How does a small protein grip a surface made of strand backbone and flexible, greasy methionines, ringed by lysines? The backbone calls for hydrogen bonds, the methionines for nonpolar cover, and the charges for water or a polar partner. This site, on a CopC domain-containing protein from Sphingomonadaceae, poses that problem to a 65-residue minibinder.

Target: MPRTKFFRLTLAAAATLAATPLFAHPSLVTAKPAANATVAPTNKIDLVFDEKIMPANTRMQLMMTSMPGMAGHAPMKMPMSVMMGKDGKSVMVMMKKPLTTGGYELRWMASGDDKEVVSGKYAFKVK

Starting binder: QDQPFLALQGVTDPAELDRAVRDFADAVLEDARREDGEGPPTEEELAASREEMRRIVEEFLAAQQ

Structure prediction before any mutation:
């Protein structure tokens, strides 16, 4: 009976060490519109991450969370497209038309070279 | 239904870049018209969209330098 003797305990300790970032990466460094900002109508959102992100694991979703006169309405998914730059850190989210007055939430998923997917979100308003 | 997506990382050949930008512009316009319940874009609309998308991509890339 071949035995992988007790080396598994050492491996478990090593895996714990490798998986201990205090802040999840990749992390969103810059956003325009910024979190909690109120901005004029815009048809783009510019994002910069702190490291290169994998295109295959990058997803963006823009939700309209409120509009004038529509209390209690469920969030609406906004049509959009995504462009990732050659630096692998810059992302532009584009809409065909400028966003209308309301509250918005950008939701994102991304992974670095470790291929673990991290997600985040932030909100802004359009006046 | 996946959002139109253009990744420029690793694209070094100008002809490949041109094709990627053209295909992305077409996908963006077609997706927008589908969301609005409209028919497919005309050739003139496609050409205009491709020209504008090239400008947007050039500005985006220039901003990263």
């Amino acid at each position: 009976m071949p035995r992988t003797k007790f080396f598994r305990l050492t491996l478990a300790a090593a895996a714990t060490l490798a998986a201990t970032p205090l802040f999840a990466h990749p992390s969103l460094v810059t956003a325009k519109p910024a979190a909690n900002a109120t901005v004029a109508p815009t048809n783009k959102i510019d994002l910069v991450f702190d490291e290169k992100i994998m295109p295959a694991n990058t997803r963006m979703q823009l939700m309209m969370t409120s509009m004038p006169g529509m209390a209690g309405h469920a969030p609406m998914k906004m049509p959009m497209s995504v462009m990732m730059g050659k630096d692998g850190k810059s992302v532009m989210v584009m809409m065909k038309k400028p966003l209308t007055t309301g509250g918005y939430e950008l939701r994102w998923m991304a992974s670095g070279d470790d291929k673990e997917v991290v997600s985040g979100k932030y909100a802004f308003k359009v006046k | 239904q996946d959002q139109p997506f253009l990744a420029l990382q690793g694209v070094t050949d100008p002809a490949e870049l041109d094709r990627a930008v053209r295909d992305f512009a077409d996908a963006v316009l077609e997706d927008a018209r589908r969301e609005d319940g409209e028919g497919p874009p005309t050739e003139e609309e496609l050409a205009a969209s491709r020209e504008e998308m090239r400008r947007i991509v050039e500005e985006f890339l220039a901003a990263q330098q």

The binder pairs a short strand with target Val82 and Met84 and lays two helices alongside. All structures and outcomes here are computed, reflecting predicted interface quality with no experiment behind them. Each mutant is built on and compared with the reference, the best design so far.

## Phe5Ala and Gln64Arg

Problem: Suppose Phe5Ala and Gln64Arg enter the binder. What happens to binding?

Solution: Little change is predicted, and the reference stays. Phe5, on the binder's strand, covers target Pro55, Thr58, Val82 and Met84, whereas alanine only grazes the last two. In the second helix, Arg64 gives up glutamine's hydrogen bonds to the backbone of target Lys86 and Asp87. The contacts do not explain why these losses cost so little.

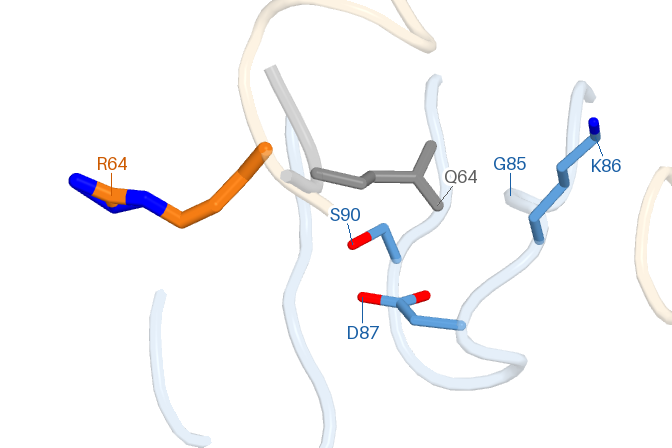
Gln64Arg beside target Gly85, Lys86, Asp87 and Ser90, with the old side chain gray, the new one orange and target residues blue. In every panel, a dashed line is a polar contact in that particular model; the description keeps to bonds found in a majority of the models.

## Leu6Phe and Phe24Val

Problem: Does the mutant with Leu6Phe and Phe24Val bind better or worse than the reference?

Solution: Far worse, by prediction. Phe6 keeps the strand pairing but loses leucine's contact with target Met83. In the first helix, Val24 reaches target Met83 and Met94 but no longer Ser81 or Val82. Either swap could be responsible.

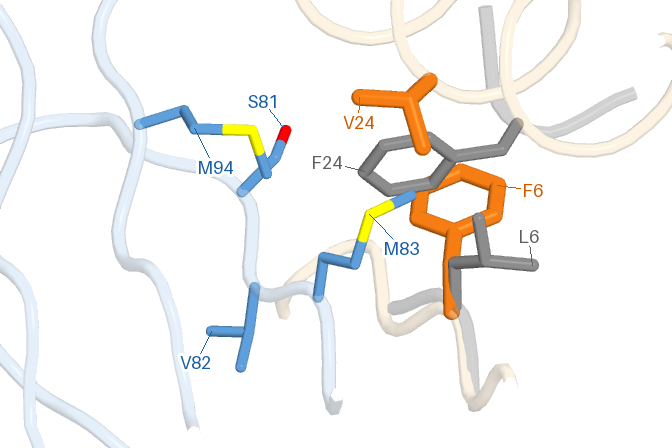
Phe24Val and Leu6Phe with target Ser81, Val82, Met83 and Met94.

## Phe5Met and Phe24Gln

Problem: Is Phe5Met with Phe24Gln a gain, a loss or neutral for binding?

Solution: A large predicted loss. Both rings originally touch target Val82 and its neighbours, and without them the binder cannot be placed reliably. Polar glutamine plausibly suits target Met83 and Met94 poorly, though its effect is not isolated.

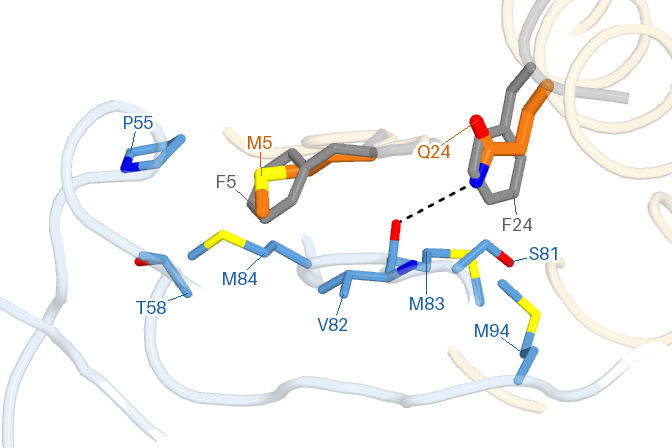
Phe5Met and Phe24Gln with target Pro55, Val82, Met83, Met84 and Met94.

## Phe5Leu and Gln9His

Problem: Are Phe5Leu and Gln9His likely to reinforce the interaction?

Solution: Yes, reinforcement is predicted, and both swaps join the reference. Leu5 keeps target Thr58, Val82 and Met84, releasing Pro55. In the following loop, where Gln9 only skims the surface, His9 rests against target Lys52, Lys86 and Gly88 and hydrogen bonds to the Lys86 backbone. That suggests a role for histidine, but the credit cannot be divided.

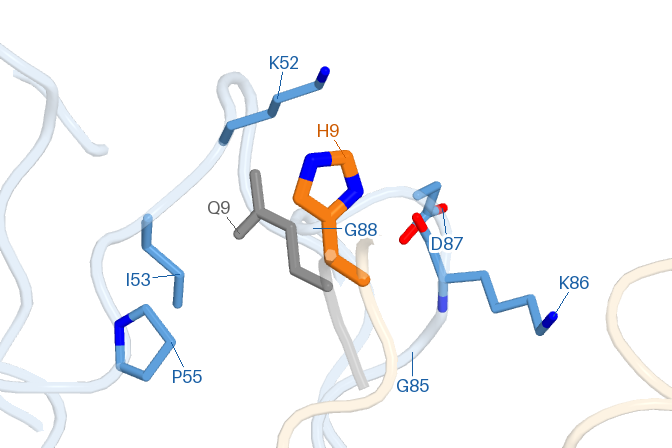
Gln9His with target Lys52, Lys86 and Gly88.

## Met53Tyr

Problem: Does Met53Tyr strengthen or weaken the complex?

Solution: It greatly weakens the modelled complex. Either side chain reaches from the second helix to target Met94, so the contacts offer no explanation. A rigid ring may fit less easily than pliable methionine.

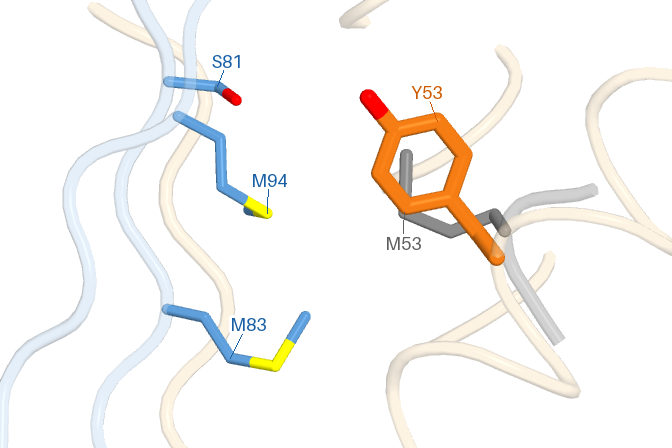
Met53Tyr with target Ser81, Met83 and Met94.

## Leu5Ile and Gln64Trp

Problem: Suppose the binder takes on Leu5Ile and Gln64Trp. What follows?

Solution: Predicted binding falls sharply, and no dependable arrangement emerges. In the reference, Leu5 meets target Thr58, Val82 and Met84, while Gln64 hydrogen bonds to the target's Lys86 backbone. Altered branching at one site or added bulk at the other could be at fault.

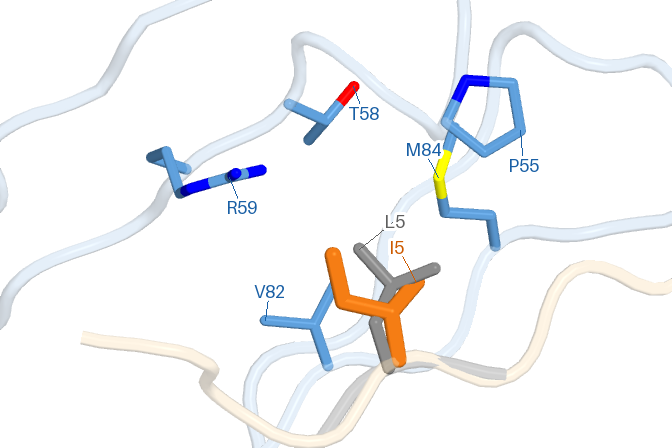
Leu5Ile with target Thr58, Val82 and Met84.

## Gln1Glu and Leu61Pro

Problem: Would a mutant carrying Gln1Glu and Leu61Pro bind better or worse?

Solution: Worse; computed binding drops. The binder's first residue hardly engages the target either way. Pro61 loses leucine's contact with target Lys86, and nearby binder Gln64 loses its hydrogen bond to that residue. Proline, lacking an amide hydrogen, may disturb the second helix.

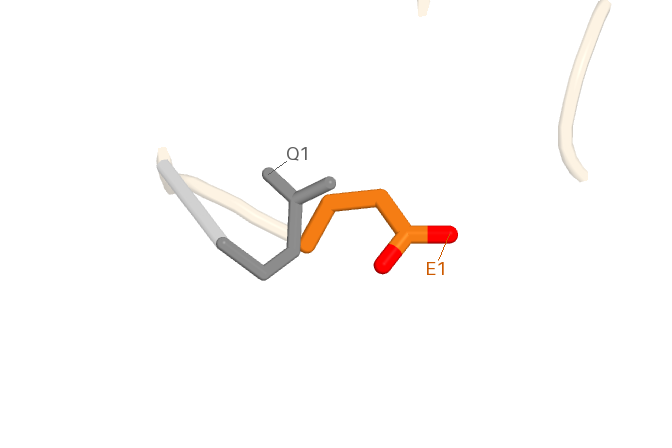
Gln1Glu, with the old binder laid onto the new pose and no target residue near enough to draw.

## Phe24Thr

Problem: Gain, loss or neutral: which label fits Phe24Thr?

Solution: Loss, and a large one in the prediction. Phe24 spans target Ser81, Val82, Met83 and Met94, but with threonine the binder's placement becomes uncertain. This lone swap suggests that the ring is an anchor that a small polar side chain cannot replace.

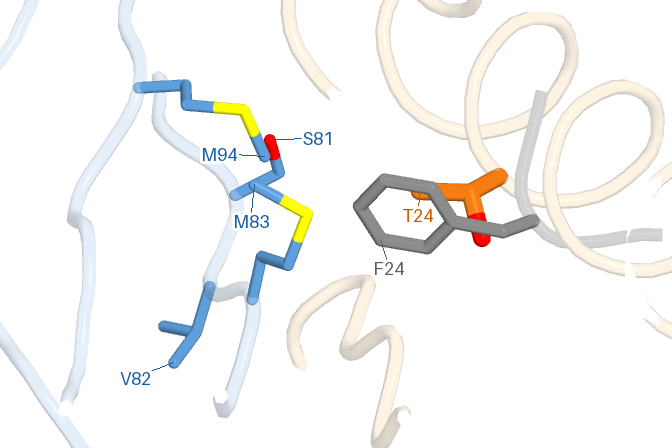
Phe24Thr with target Ser81, Val82, Met83 and Met94.

## Leu6Met and Leu8Phe

Problem: Is the interaction likely to be reinforced by Leu6Met and Leu8Phe?

Solution: No, it is predicted to be badly undermined. Both leucines pair with the target backbone and lean on target Met83. The mutant has no trustworthy pose, perhaps because a longer or bulkier side chain upsets that pairing.

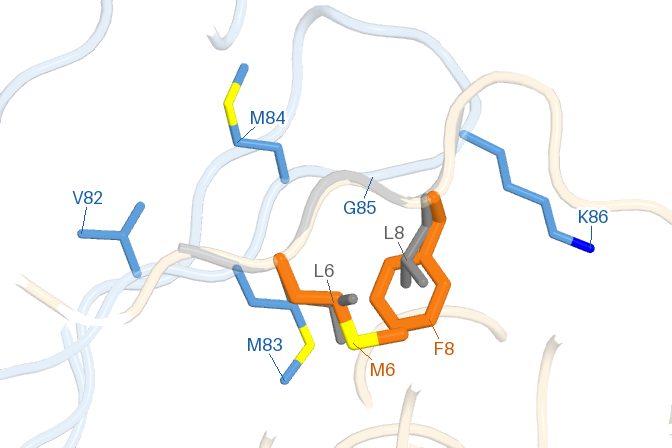
Leu8Phe and Leu6Met along target Val82 through Lys86.

## Leu5Tyr

Problem: Does Leu5Tyr strengthen or weaken the complex?

Solution: It weakens the predicted complex. Tyrosine adds packing and a hydrogen bond to the backbone at target Pro55, and keeps Thr58 and Val82, but leaves Met84. A new hydrogen bond need not pay off, since both partners must first shed water.

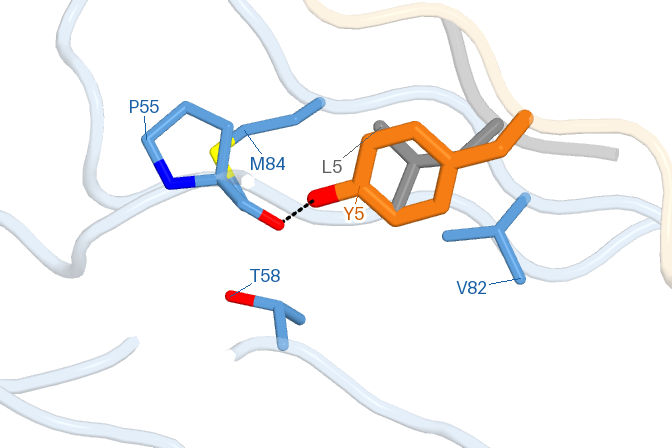
Leu5Tyr with target Pro55, Thr58, Val82 and Met84.

## Gln3Tyr and Leu8Trp

Problem: What happens to binding if Gln3Tyr and Leu8Trp are introduced?

Solution: It is expected to weaken greatly, and the bound arrangement is left unresolved. In the reference, Gln3 meets target Met60 and Val82, while Leu8 lies against target Met83, Gly85 and Lys86. Both mutants with a ring at binder position 8 fare badly, hinting at crowding, although neither tests it alone.

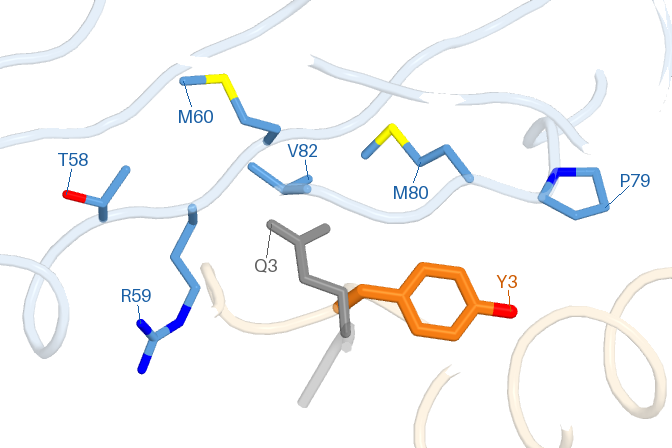
Gln3Tyr with target Arg59, Met60, Met80 and Val82.

## Gln3Phe

Problem: Does the Gln3Phe mutant bind better or worse than the reference?

Solution: Better; predicted binding improves, and the swap is kept. This loop residue trades its hydrogen bond to the target's Met60 backbone for broader packing across Arg59, Met60, Met80 and Val82. The ring probably suits that largely nonpolar patch. Binder Asp2 also gains a salt bridge to target Lys77, and binder Gln1 a hydrogen bond to target Pro55.

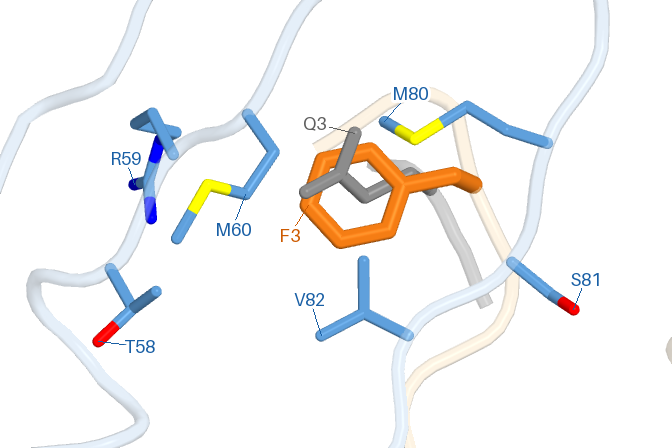
Gln3Phe with target Arg59, Met60, Met80 and Val82.

## Leu61Gln

Problem: Does Leu61Gln count as a gain, a loss or neutral?

Solution: A predicted gain, making this the new reference. Both residues touch target Lys86 from the second helix, but glutamine may be a better neighbour for a charged side chain and, unlike proline, sits comfortably in a helix. Nearby contacts also shift, with binder His9 meeting target Gly88, so the cause is uncertain.

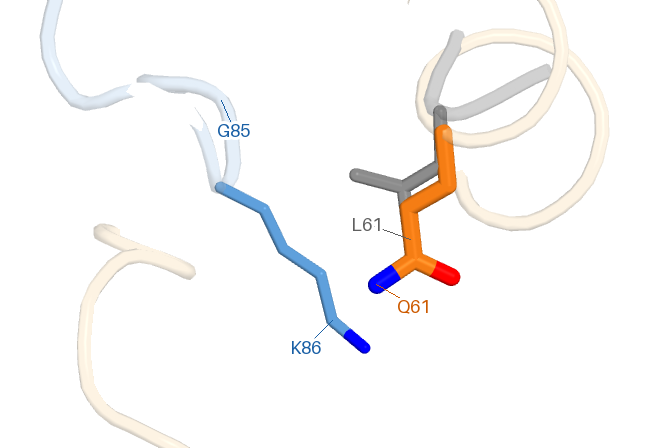
Leu61Gln with target Gly85 and Lys86.

## Phe60Trp

Problem: Is Phe60Trp likely to reinforce the interaction?

Solution: No, predicted binding is about the same, and phenylalanine stays. From the second helix, either ring covers target Met83 through Gly85 and Ser90 through Met92. The larger one reaches nothing new, while binder Leu8 and Val57 lose touch with target Met83.

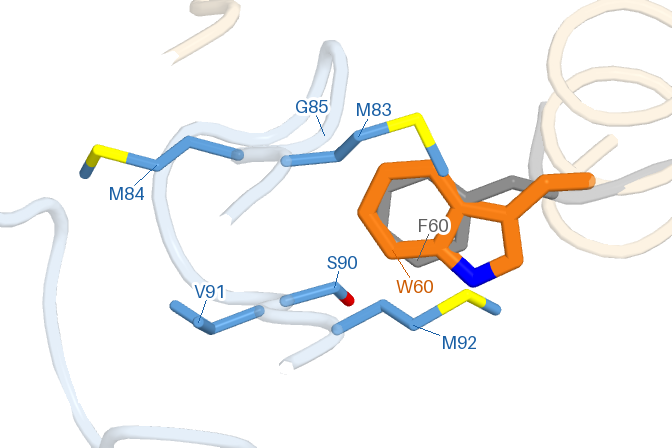
Phe60Trp with target Met83 through Gly85 and Ser90 through Met92.

## Gln1Arg

Problem: Does Gln1Arg strengthen or weaken the complex?

Solution: Neither, as modelled, so the reference is unchanged. The binder's first residue exchanges a hydrogen bond to the target's Pro55 backbone for contact with target Arg59. Repulsion between the positive charges may offset the added packing.

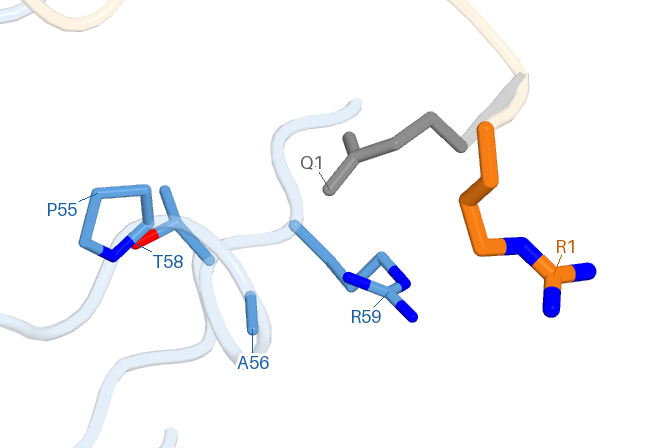
Gln1Arg with target Pro55, Ala56, Thr58 and Arg59.

## Phe60Leu

Problem: Suppose Phe60Leu is introduced. How does binding respond?

Solution: It is predicted to weaken severely. Of the broad patch beneath the ring, leucine retains only target Met83. Since tryptophan is tolerated, this position seems to need a wide aromatic face as well as hydrophobicity.

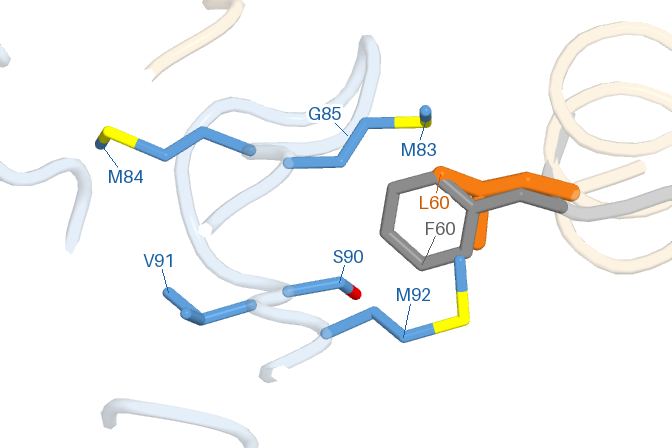
Phe60Leu with target Met83 through Gly85 and Ser90 through Met92.

## Leu6Tyr

Problem: Is the Leu6Tyr mutant a better or worse binder than the reference?

Solution: Much worse, according to the prediction. Tyrosine keeps the strand's hydrogen bonds and its contact with target Met83. However, binder Asp2 loses its salt bridge to target Lys77, and binder Leu5 leaves target Met84, suggesting that the ring displaces the surrounding segment.

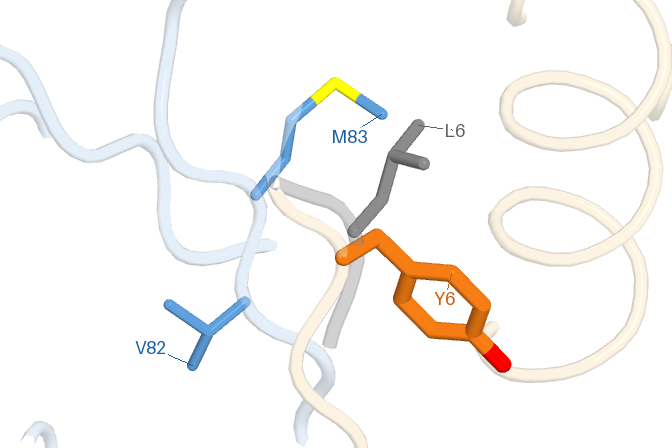
Leu6Tyr with target Val82 and Met83.

## Leu5Phe and His9Phe

Problem: Are Leu5Phe and His9Phe together a gain, a loss or neutral?

Solution: A computed loss. Phe5 adds contact with target Pro55 and Thr58, but Phe9 lacks histidine's contact with target Lys52 and its hydrogen bond to the Lys86 backbone. Losing that polar link may matter, though the two positions again change together.

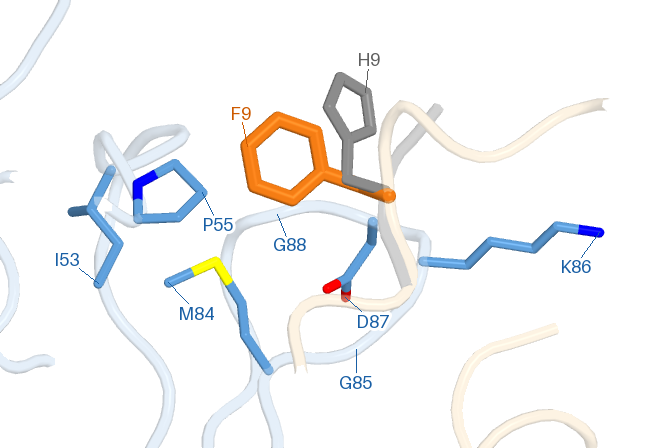
His9Phe with target Pro55, Lys86 and Gly88.

## What the target wants

The best design carries Gln3Phe, Phe5Leu, Gln9His and Leu61Gln. Its interface is confidently modelled, and it is predicted to bind far better than the start.

Final binder: QDFPLLALHGVTDPAELDRAVRDFADAVLEDARREDGEGPPTEEELAASREEMRRIVEEFQAAQQ

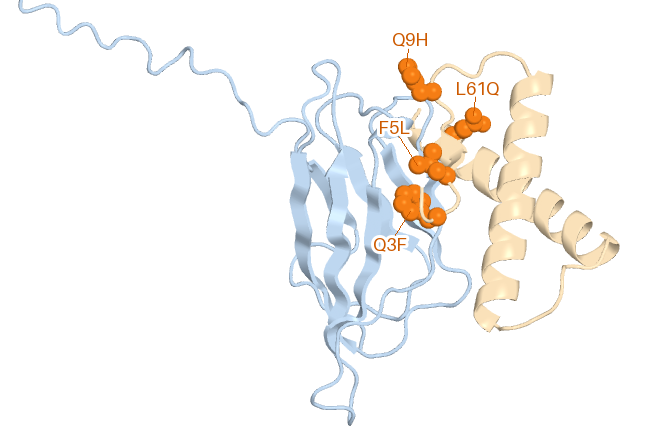
The final complex, target pale blue and binder pale orange, with side chains that differ from the start as orange spheres.

The predictions favor a binder strand paired with target Val82 and Met84, backed by aromatic rings on the methionine-rich surface: phenylalanine at binder positions 3 and 24, and phenylalanine or tryptophan at 60. They favor leucine at 6 and, on less direct evidence, at 5 and 8. Near target Lys86 they prefer polar side chains, namely glutamine at binder position 61 and probably histidine at 9.

They disfavor shrinking the binder's rings at 24 or 60 and placing tyrosine at 5, 6 or 53. Rings at 8 and proline at 61 also look risky, although those warnings rest on paired swaps.